The target is a ParE-like toxin domain-containing protein from bacteria.

Target sequence: MKSRGVSGFWKCYWALPNNVRDAARAAYKKFRQNPAHPSLQLERLRSDPRFWSVRVTRDYRAVAQRFEGDVWIWIWIGSHKDFDREFPV

Starting nanobody, numbered sequentially along its chain: QLQLVESGGGLVQAGGSMRLSCAASGSIIDDAMGWHRQAPGKQRELVAAIADGATYYDDSVKGRFTISRDNTKNTVYLQMNSLKVEDTAVYYCARWLFDDTGEEYWGQGTQVTVSS

Folding the sequences together gives this model.
């Protein structure tokens, strides 16, 4: 597995509360070991099936695009409320 | 295993300038890198970060501190200008996320003391 965050992801990440950044690191460690871990709730976006969402906490999610060769480009992280606004069905 | 070594700290008068360096034992070109600080009796706080051309600064240092990186030397810098007594702390370099290990790496820290 290979991951990379784009500048938009990092701007969102640095804007998070400290405890949410800690949870994002823990969620990524789980994701790297097993993307199908039930707590991650990995699912495709309905608006664009190239993208996947992953649960960071109850109230926060991250979004990545998946490419051939198990490559993940992380594009966004934020609150569930902001997720519903940014990625509507 | 990646190692991070901070240097450049010391004693400086308020209003002065100082540059911190963080040398990595390996490539950091695709990494998120940053600086934290911990003042006596306080929790460690994020001061500045850099990843993929994006930068972050804590509000207390905006306009005074600049983070930069030299990928050819595997080194991250923190340029600190207009230093205040409140900037006195141990400064730590850190690397986050998206490597093959998924672990955080931290340096041992470098002391910055700002006298009035």
């Amino acid at each position: 597995m290979k991951s990379r965050g784009v500048s938009g992801f990092w701007k969102c990440y640095w804007a998070l509360p400290n405890n949410v950044r800690d949870a994002a690191r823990a969620a990524y460690k789980k994701f790297r070991q097993n993307p199908a871990h039930p707590s991650l709730q990995l699912e495709r976006l309905r608006s664009d099936p190239r993208f996947w969402s992953v649960r960071v906490t109850r109230d926060y999610r991250a979004v990545a695009q998946r490419f051939e060769g198990d490559v993940w480009i992380w594009i966004w992280i934020g609150s569930h409320k902001d997720f519903d606004r940014e990625f509507p069905v | 295993q990646l190692q991070l070594v901070e240097s450049g700290g010391g004693l400086v008068q308020a209003g002065g300038s100082m540059r911190l360096s963080c040398a990595a034992s390996g490539s950091i070109i695709d990494d998120a890198m940053g600086w934290h600080r911990q003042a006596p009796g306080k929790q460690r706080e994020l001061v500045a970060a850099i990843a993929d051309g994006a930068t972050y600064y804590d509000d207390s240092v905006k306009g005074r501190f600049t983070i930069s990186r030299d990928n050819t030397k595997n080194t991250v810098y923190l340029q600190m200008n207009s230093l205040k007594v409140e900037d006195t702390a141990v400064y730590y370099c850190a690397r986050w996320l998206f490597d093959d290990t998924g672990e955080e790496y931290w340096g041992q820290g470098t002391q910055v003391t700002v006298s009035s």

Every structure and binding outcome here comes from a prediction model, and none has been measured.

## Positions 51 and 101

In the binder, Ala51 of CDR2 rests on target Trp10, while Thr101 of CDR3 makes a backbone hydrogen bond with target Arg32. Does predicted binding go down after Ala51→Val/Thr101→Arg?

Yes, it goes down, so the starting design remains the template, the best design so far. The candidate has no reliable pose to inspect, but one possibility is that the new arginine repels target Arg32.

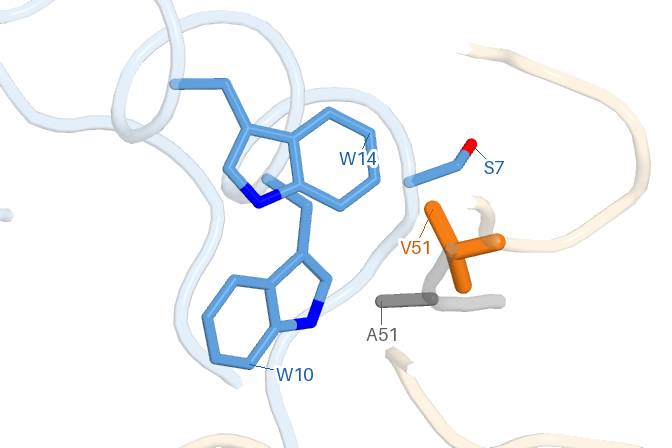
Ala51→Val beside target Ser7, Trp10 and Trp14, with the old side chain gray, the new one orange and the target's residues blue. Throughout, dashed lines are the polar contacts of just the one model drawn; only those that persist from model to model count as bonds in the text.

## Positions 32 and 102

Binder Ala32, in CDR1, also lies against target Trp10, and Gly102 in CDR3 grazes target Arg32. What verdict describes the predicted effect of Ala32→Leu/Gly102→Arg?

Decline, and a large one. The binder's placement becomes uncertain. Leucine may crowd the tryptophan, or the loop may miss its flexible glycine.

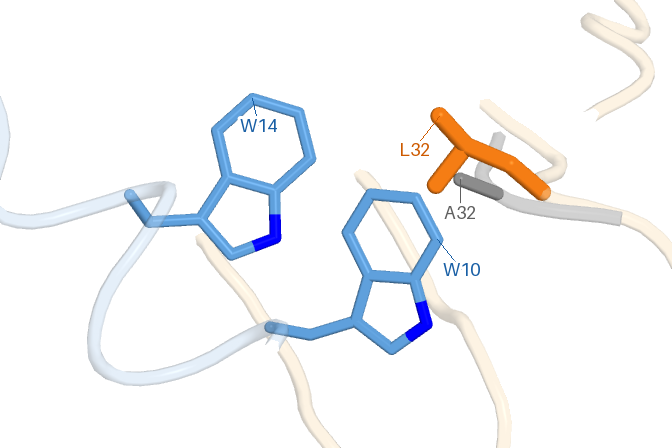
Ala32→Leu with target Trp10 and Trp14.

## Positions 32 and 98

Binder Phe98, in CDR3, nestles among target Ser3, Arg4, Gly5, Phe9, Tyr28 and Trp74, and shares target Trp10 with binder Ala32. Does Ala32→Leu/Phe98→Tyr impair modelled binding?

Yes, severely, and no dependable pose emerges. Leucine at 32 is now a repeat suspect, although burying tyrosine's hydroxyl among aromatic rings could also be costly.

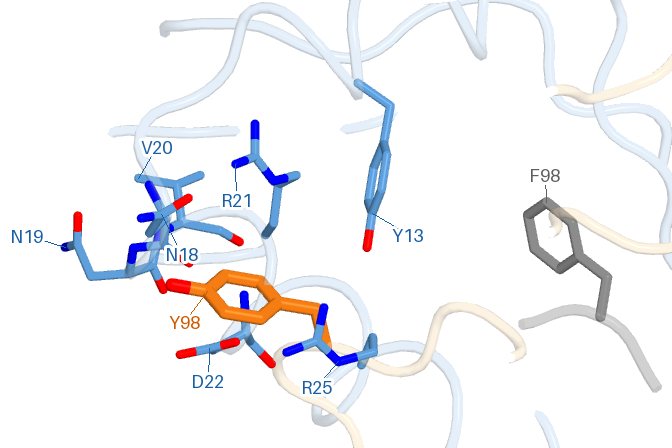
Phe98→Tyr laid onto the template's pose, with target residues including Tyr13, Arg21 and Arg25.

## Positions 51 and 96

Ala51→Gly/Trp96→Val shrinks two binder side chains, the alanine on target Trp10 and a CDR3 tryptophan against target Arg25. Is the prediction beneficial, detrimental or neutral?

Strongly detrimental. The new contacts are unclear, but both mutations remove packing surface, and valine offers no flat ring for an arginine to lie against.

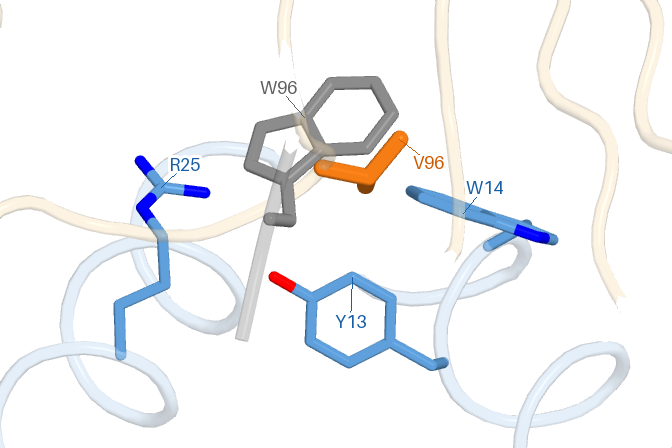
Trp96→Val laid onto the template's pose, near target Tyr13, Trp14 and Arg25.

## Positions 52 and 56

In CDR2, Asp52 forms a salt bridge with target Arg4, touches target Val6 and Ser7, and hydrogen-bonds to that serine's backbone. Binder Tyr56 leans on target Trp14. Does Asp52→Ser/Tyr56→Leu lower expected binding?

Yes, it does. The pose is unresolved, but serine cannot form a salt bridge and leucine has no ring, and either loss might matter.

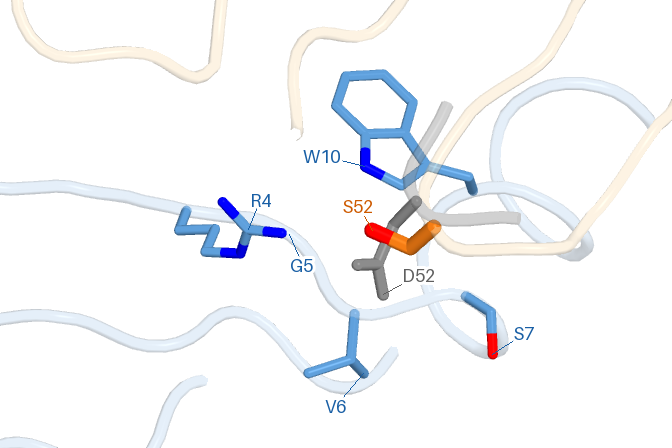
Asp52→Ser with target Arg4, Val6, Ser7 and Trp10.

## Positions 52 and 98

Asp52→Ala/Phe98→Tyr changes the binder's partner for target Arg4 and its ring in the target's aromatic pocket. What happens to predicted binding?

Decline. No trustworthy pose separates the effect of the lost charge from that of the added hydroxyl. The drop is milder than when this tyrosine accompanies Ala32→Leu, which adds to the suspicion about that leucine.

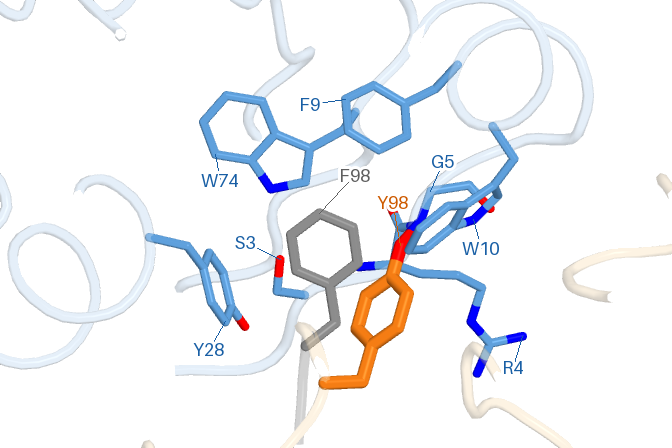
Phe98→Tyr among target residues including Phe9, Trp10, Tyr28 and Trp74.

## Positions 52 and 96

Binder Asp52 and Trp96 each meet a target arginine, Arg4 and Arg25 respectively. Does Asp52→Met/Trp96→Lys weaken computed binding?

Yes, it is weaker, and the binder finds no clear position. Charge offers a plausible explanation: methionine gives up an attraction to one arginine, while lysine could repel the other.

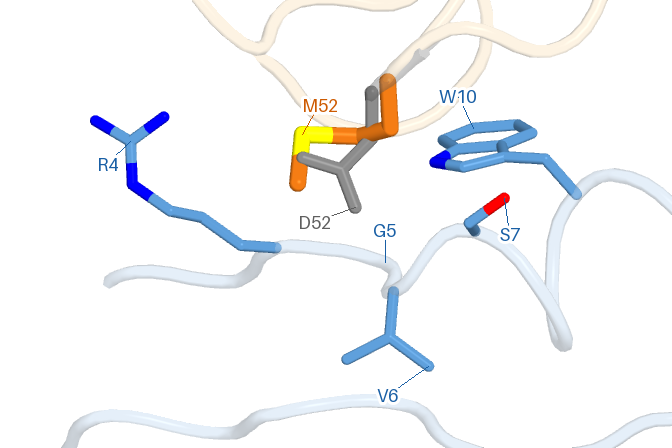
Asp52→Met near target Arg4, Val6, Ser7 and Trp10.

## Positions 51 and 52

Ala51→Pro/Asp52→Gly alters adjacent CDR2 residues, the first touching target Trp10 and the second target Arg4, Val6 and Ser7. Is it predicted to help, hurt or do nothing?

It hurts badly, leaving the docking uncertain. Proline followed by glycine favors a tight turn, so the pair may reshape the loop as well as remove the aspartate's polar contacts.

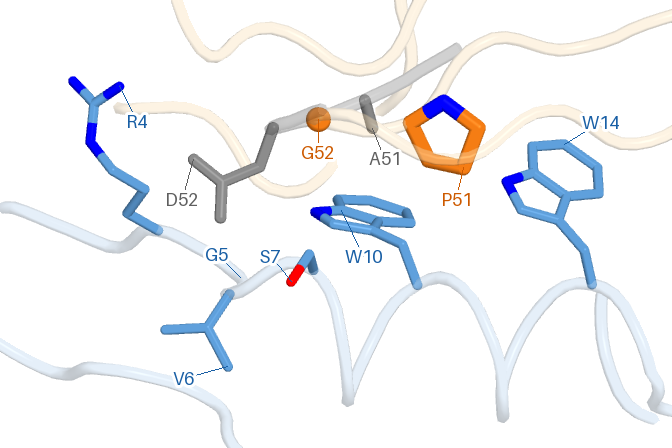
Ala51→Pro/Asp52→Gly with target Arg4, Ser7, Trp10 and Trp14.

## Positions 49 and 100

Ala49 of CDR2 sits against target Trp14, and Asp100 of CDR3 has a backbone hydrogen bond with target Arg32. Does modelled binding fall with Ala49→Trp/Asp100→Glu?

Yes, it falls. There are no reliable contacts to read, but glutamate keeps the charge, so the likelier problem is a tryptophan in space that suits a methyl group.

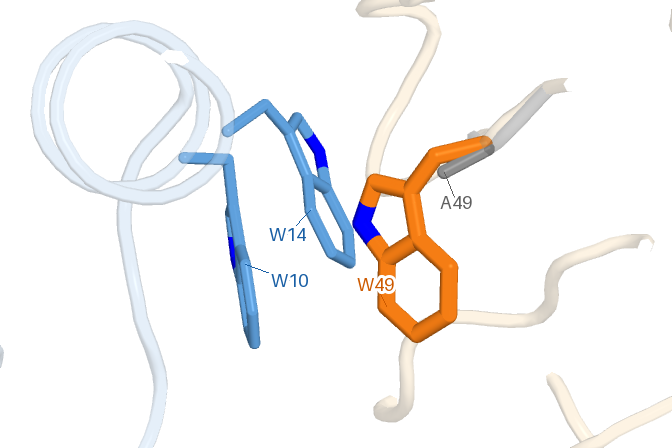
Ala49→Trp laid onto the template's pose, beside target Trp10 and Trp14.

## Positions 96 and 99

Binder Trp96 lies along target Arg25, while its CDR3 neighbor Asp99 only brushes target Tyr28 and Arg32. Which word sums up the prediction for Trp96→Tyr/Asp99→Arg?

Decline. The geometry is unsettled, but since tyrosine keeps an aromatic ring, suspicion leans toward the charge reversal beside an already positive stretch of target.

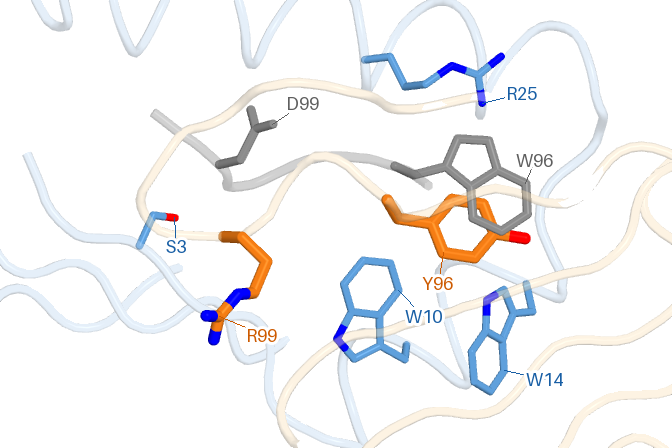
Trp96→Tyr/Asp99→Arg with target Ser3, Trp10, Trp14 and Arg25.

## Positions 33 and 96

Met33 in CDR1 has no lasting contact with the target, whereas binder Trp96 meets target Arg25. Does Met33→Leu/Trp96→Phe impair predicted binding?

No, it improves binding, and this candidate becomes the template. Binder Leu33 still makes no steady contact, but Phe96 now rests on target Trp10. Binder Leu97 gains target Ala24, and binder Phe98 loses target Gly5. A compact, nonpolar ring may let CDR3 settle better, though the leucine could contribute from within the nanobody.

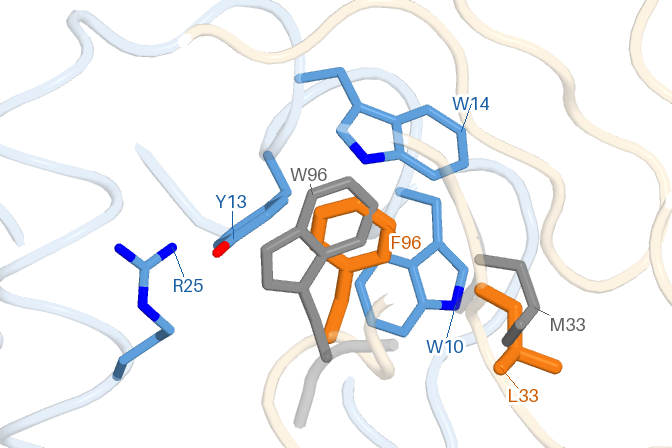
Met33→Leu/Trp96→Phe with target Trp10, Tyr13, Trp14 and Arg25.

## Positions 49 and 101

On the new template, Ala49 still touches target Trp14, and binder Thr101 keeps its backbone bond with target Arg32. Is Ala49→Leu/Thr101→Arg computed to be beneficial, detrimental or neutral?

Detrimental, by a wide margin, with no convincing pose. Two earlier suspects recur here: extra bulk at 49 and a positive charge near target Arg32.

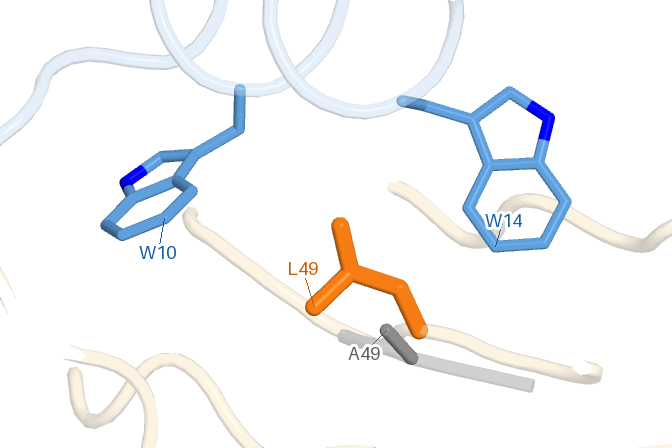
Ala49→Leu beside target Trp10 and Trp14.

## Positions 49 and 98

Ala49→Trp/Phe98→Leu replaces the binder's methyl against target Trp14 and its ring among target Phe9, Trp10, Tyr28 and Trp74. Does expected binding drop?

Yes, steeply. The binder cannot be placed with confidence, but the pair may overfill one site while underfilling the other.

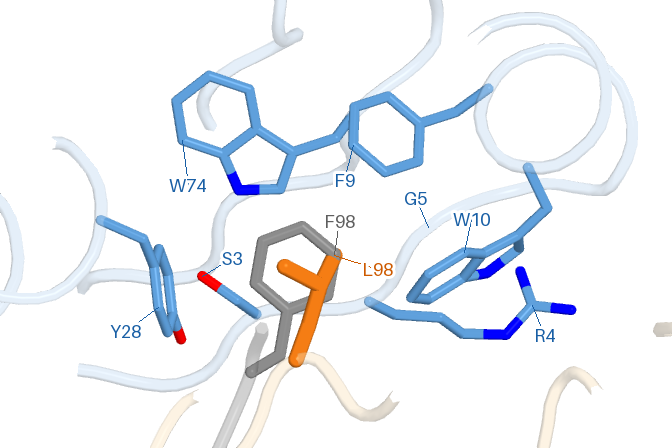
Phe98→Leu with target residues including Phe9, Trp10, Tyr28 and Trp74.

## Positions 32 and 51

Both Ala32 and Ala51 of the template touch target Trp10, and the latter also reaches target Trp14. What verdict fits the predicted effect of Ala32→Pro/Ala51→Trp?

Improvement, and both mutations join the template. Binder Pro32 stays on target Trp10, while binder Trp51 spreads across target Ser7, Trp10, Lys11 and Trp14 and hydrogen-bonds to the serine. The pose shifts: binder Phe96 trades target Trp10 for Arg25 and Tyr28, binder Leu97 leaves target Phe9 and Trp10, and framework Leu46 reaches target Arg21.

Tryptophan's broad face and ring NH probably supply what valine, glycine and proline at 51 cannot, although Pro32 may share the credit by stiffening CDR1.

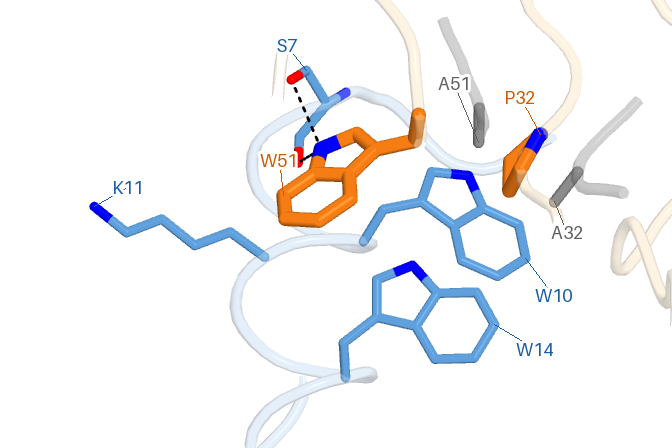
Ala32→Pro/Ala51→Trp with target Ser7, Trp10, Lys11 and Trp14.

## Positions 56 and 98

Binder Tyr56 remains on target Trp14. Binder Phe98 now sits among target Phe9, Trp10, Tyr13, Ala24, Arg25 and Tyr28, with backbone bonds to target Ser3 and Tyr28. Does Tyr56→Asp/Phe98→Ser harm modelled binding?

Yes, greatly. The pose moves, and binder Ser98 merely skims target Tyr28 and Arg32. Binder Asp56 gains salt bridges to target Arg21 and Arg25 and a hydrogen bond to target Tyr13, but lands near the target's negative Asp22. Binder Leu46 loses its packing, and Trp51 its backbone bond to target Ser7. The new polar contacts apparently cannot pay for an emptied pocket.

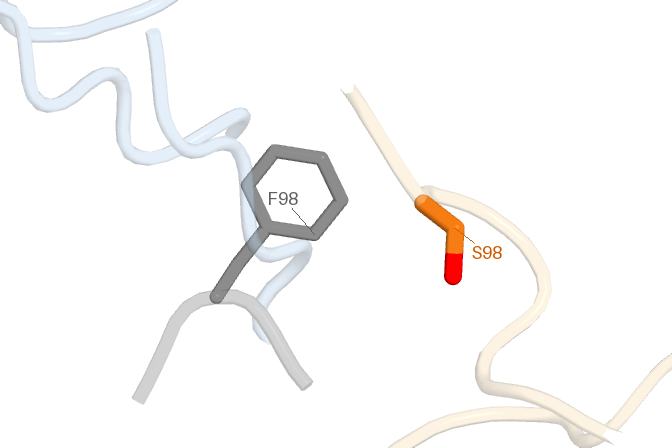
Phe98→Ser, with the template laid onto the candidate's pose and no target residues drawn.

## Positions 56 and 99

Tyr56→Trp/Asp99→Glu enlarges the binder's ring on target Trp14 and lengthens a residue that now has a backbone bond with target Tyr28. Is the predicted change favorable, unfavorable or neutral?

Very unfavorable. Both swaps look conservative, and with no secure pose, contacts cannot explain the result. Either site may simply lack room.

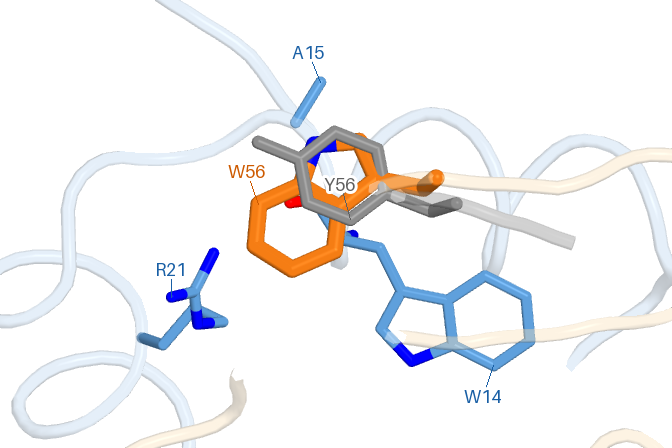
Tyr56→Trp near target Trp14, Ala15 and Arg21.

## Positions 32 and 101

Binder Pro32 presses on target Trp10, while binder Thr101 now only just reaches target Arg32. Does computed binding go down after Pro32→Ile/Thr101→Gln?

Yes, a long way, and the placement is doubtful. Isoleucine echoes leucine at 32, suggesting that this spot needs a compact residue, though the glutamine cannot be cleared.

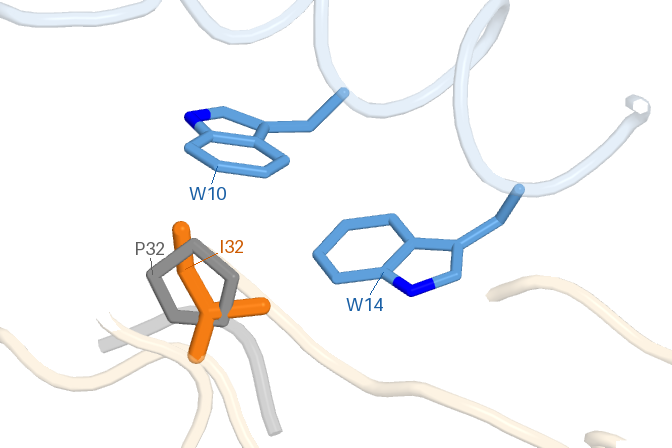
Pro32→Ile beside target Trp10 and Trp14.

## Positions 33 and 102

Binder Leu33 has only a glancing contact with target Trp14, as binder Gly102 does with target Tyr28, Lys29 and Arg32. What is predicted for Leu33→Gly/Gly102→Ser?

Decline, and a sharp one, with no clear pose. Such faint contacts do not account for it. Perhaps the leucine supports the fold, or the glycine permits a bend in CDR3.

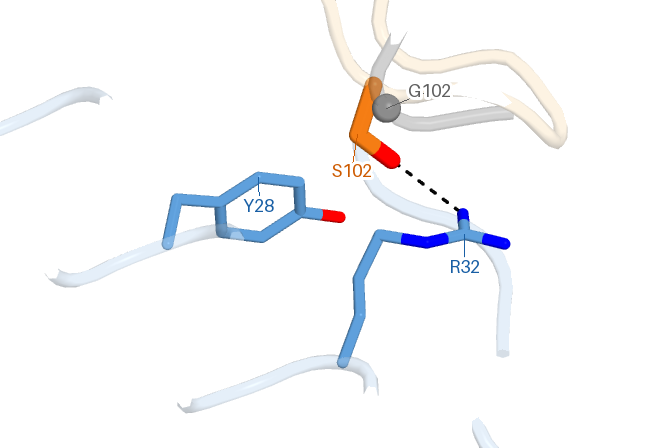
Gly102→Ser with target Tyr28 and Arg32.

## Positions 56 and 100

Binder Tyr56 lies against target Trp14, and binder Asp100 holds a backbone hydrogen bond with target Arg32. Does Tyr56→Lys/Asp100→Glu impair expected binding?

No, it improves it, and both mutations are kept. Binder Lys56 touches target Ala15 as well as Trp14, while binder Glu100 preserves the backbone bond. Lysine's long, flexible chain may follow this surface better than leucine, aspartate or tryptophan, but the glutamate could also help near the target's positive charges.

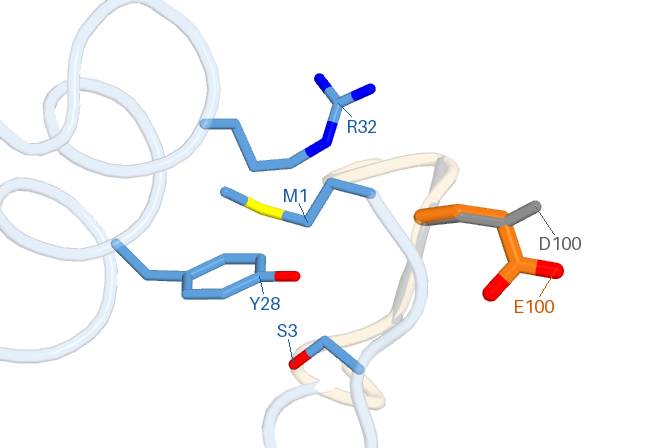
Asp100→Glu with target Met1, Ser3, Tyr28 and Arg32.

## What this target wants

The best design carries Ala32→Pro/Met33→Leu/Ala51→Trp/Tyr56→Lys/Trp96→Phe/Asp100→Glu. It is predicted to bind far better than the start, with a confidently modelled interface.

Final sequence: QLQLVESGGGLVQAGGSMRLSCAASGSIIDDPLGWHRQAPGKQRELVAAIWDGATKYDDSVKGRFTISRDNTKNTVYLQMNSLKVEDTAVYYCARFLFDETGEEYWGQGTQVTVSS

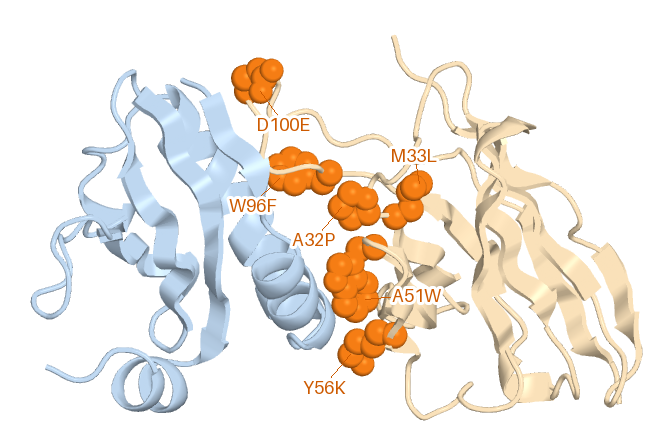
The whole final complex, with the target pale blue, the binder pale orange and side chains that differ from the start as orange spheres.

Because mutations come in pairs, each position's preference is an inference. The predictions favor phenylalanine at binder position 98, in the pocket lined by target Phe9, Trp10, Tyr13 and Tyr28, and another at 96 against target Arg25 and Tyr28. Around target Trp10 and Trp14, they favor a binder with a broad tryptophan at 51, compact residues at 32 and 49, a flexible lysine at 56 and leucines at 33 and 46.

Acidic residues seem to suit the edges. Binder Asp52 ends up hydrogen-bonded to target Ser7, binder Asp99 and Glu100 make backbone bonds with target Tyr28 and Arg32, and the unmutated binder Glu104 forms salt bridges with target Arg25 and Lys29.

The predictions argue against bulk at binder positions 32 and 49, replacing Asp52 or Phe98, and adding positive charge to CDR3 where it faces the target's arginines.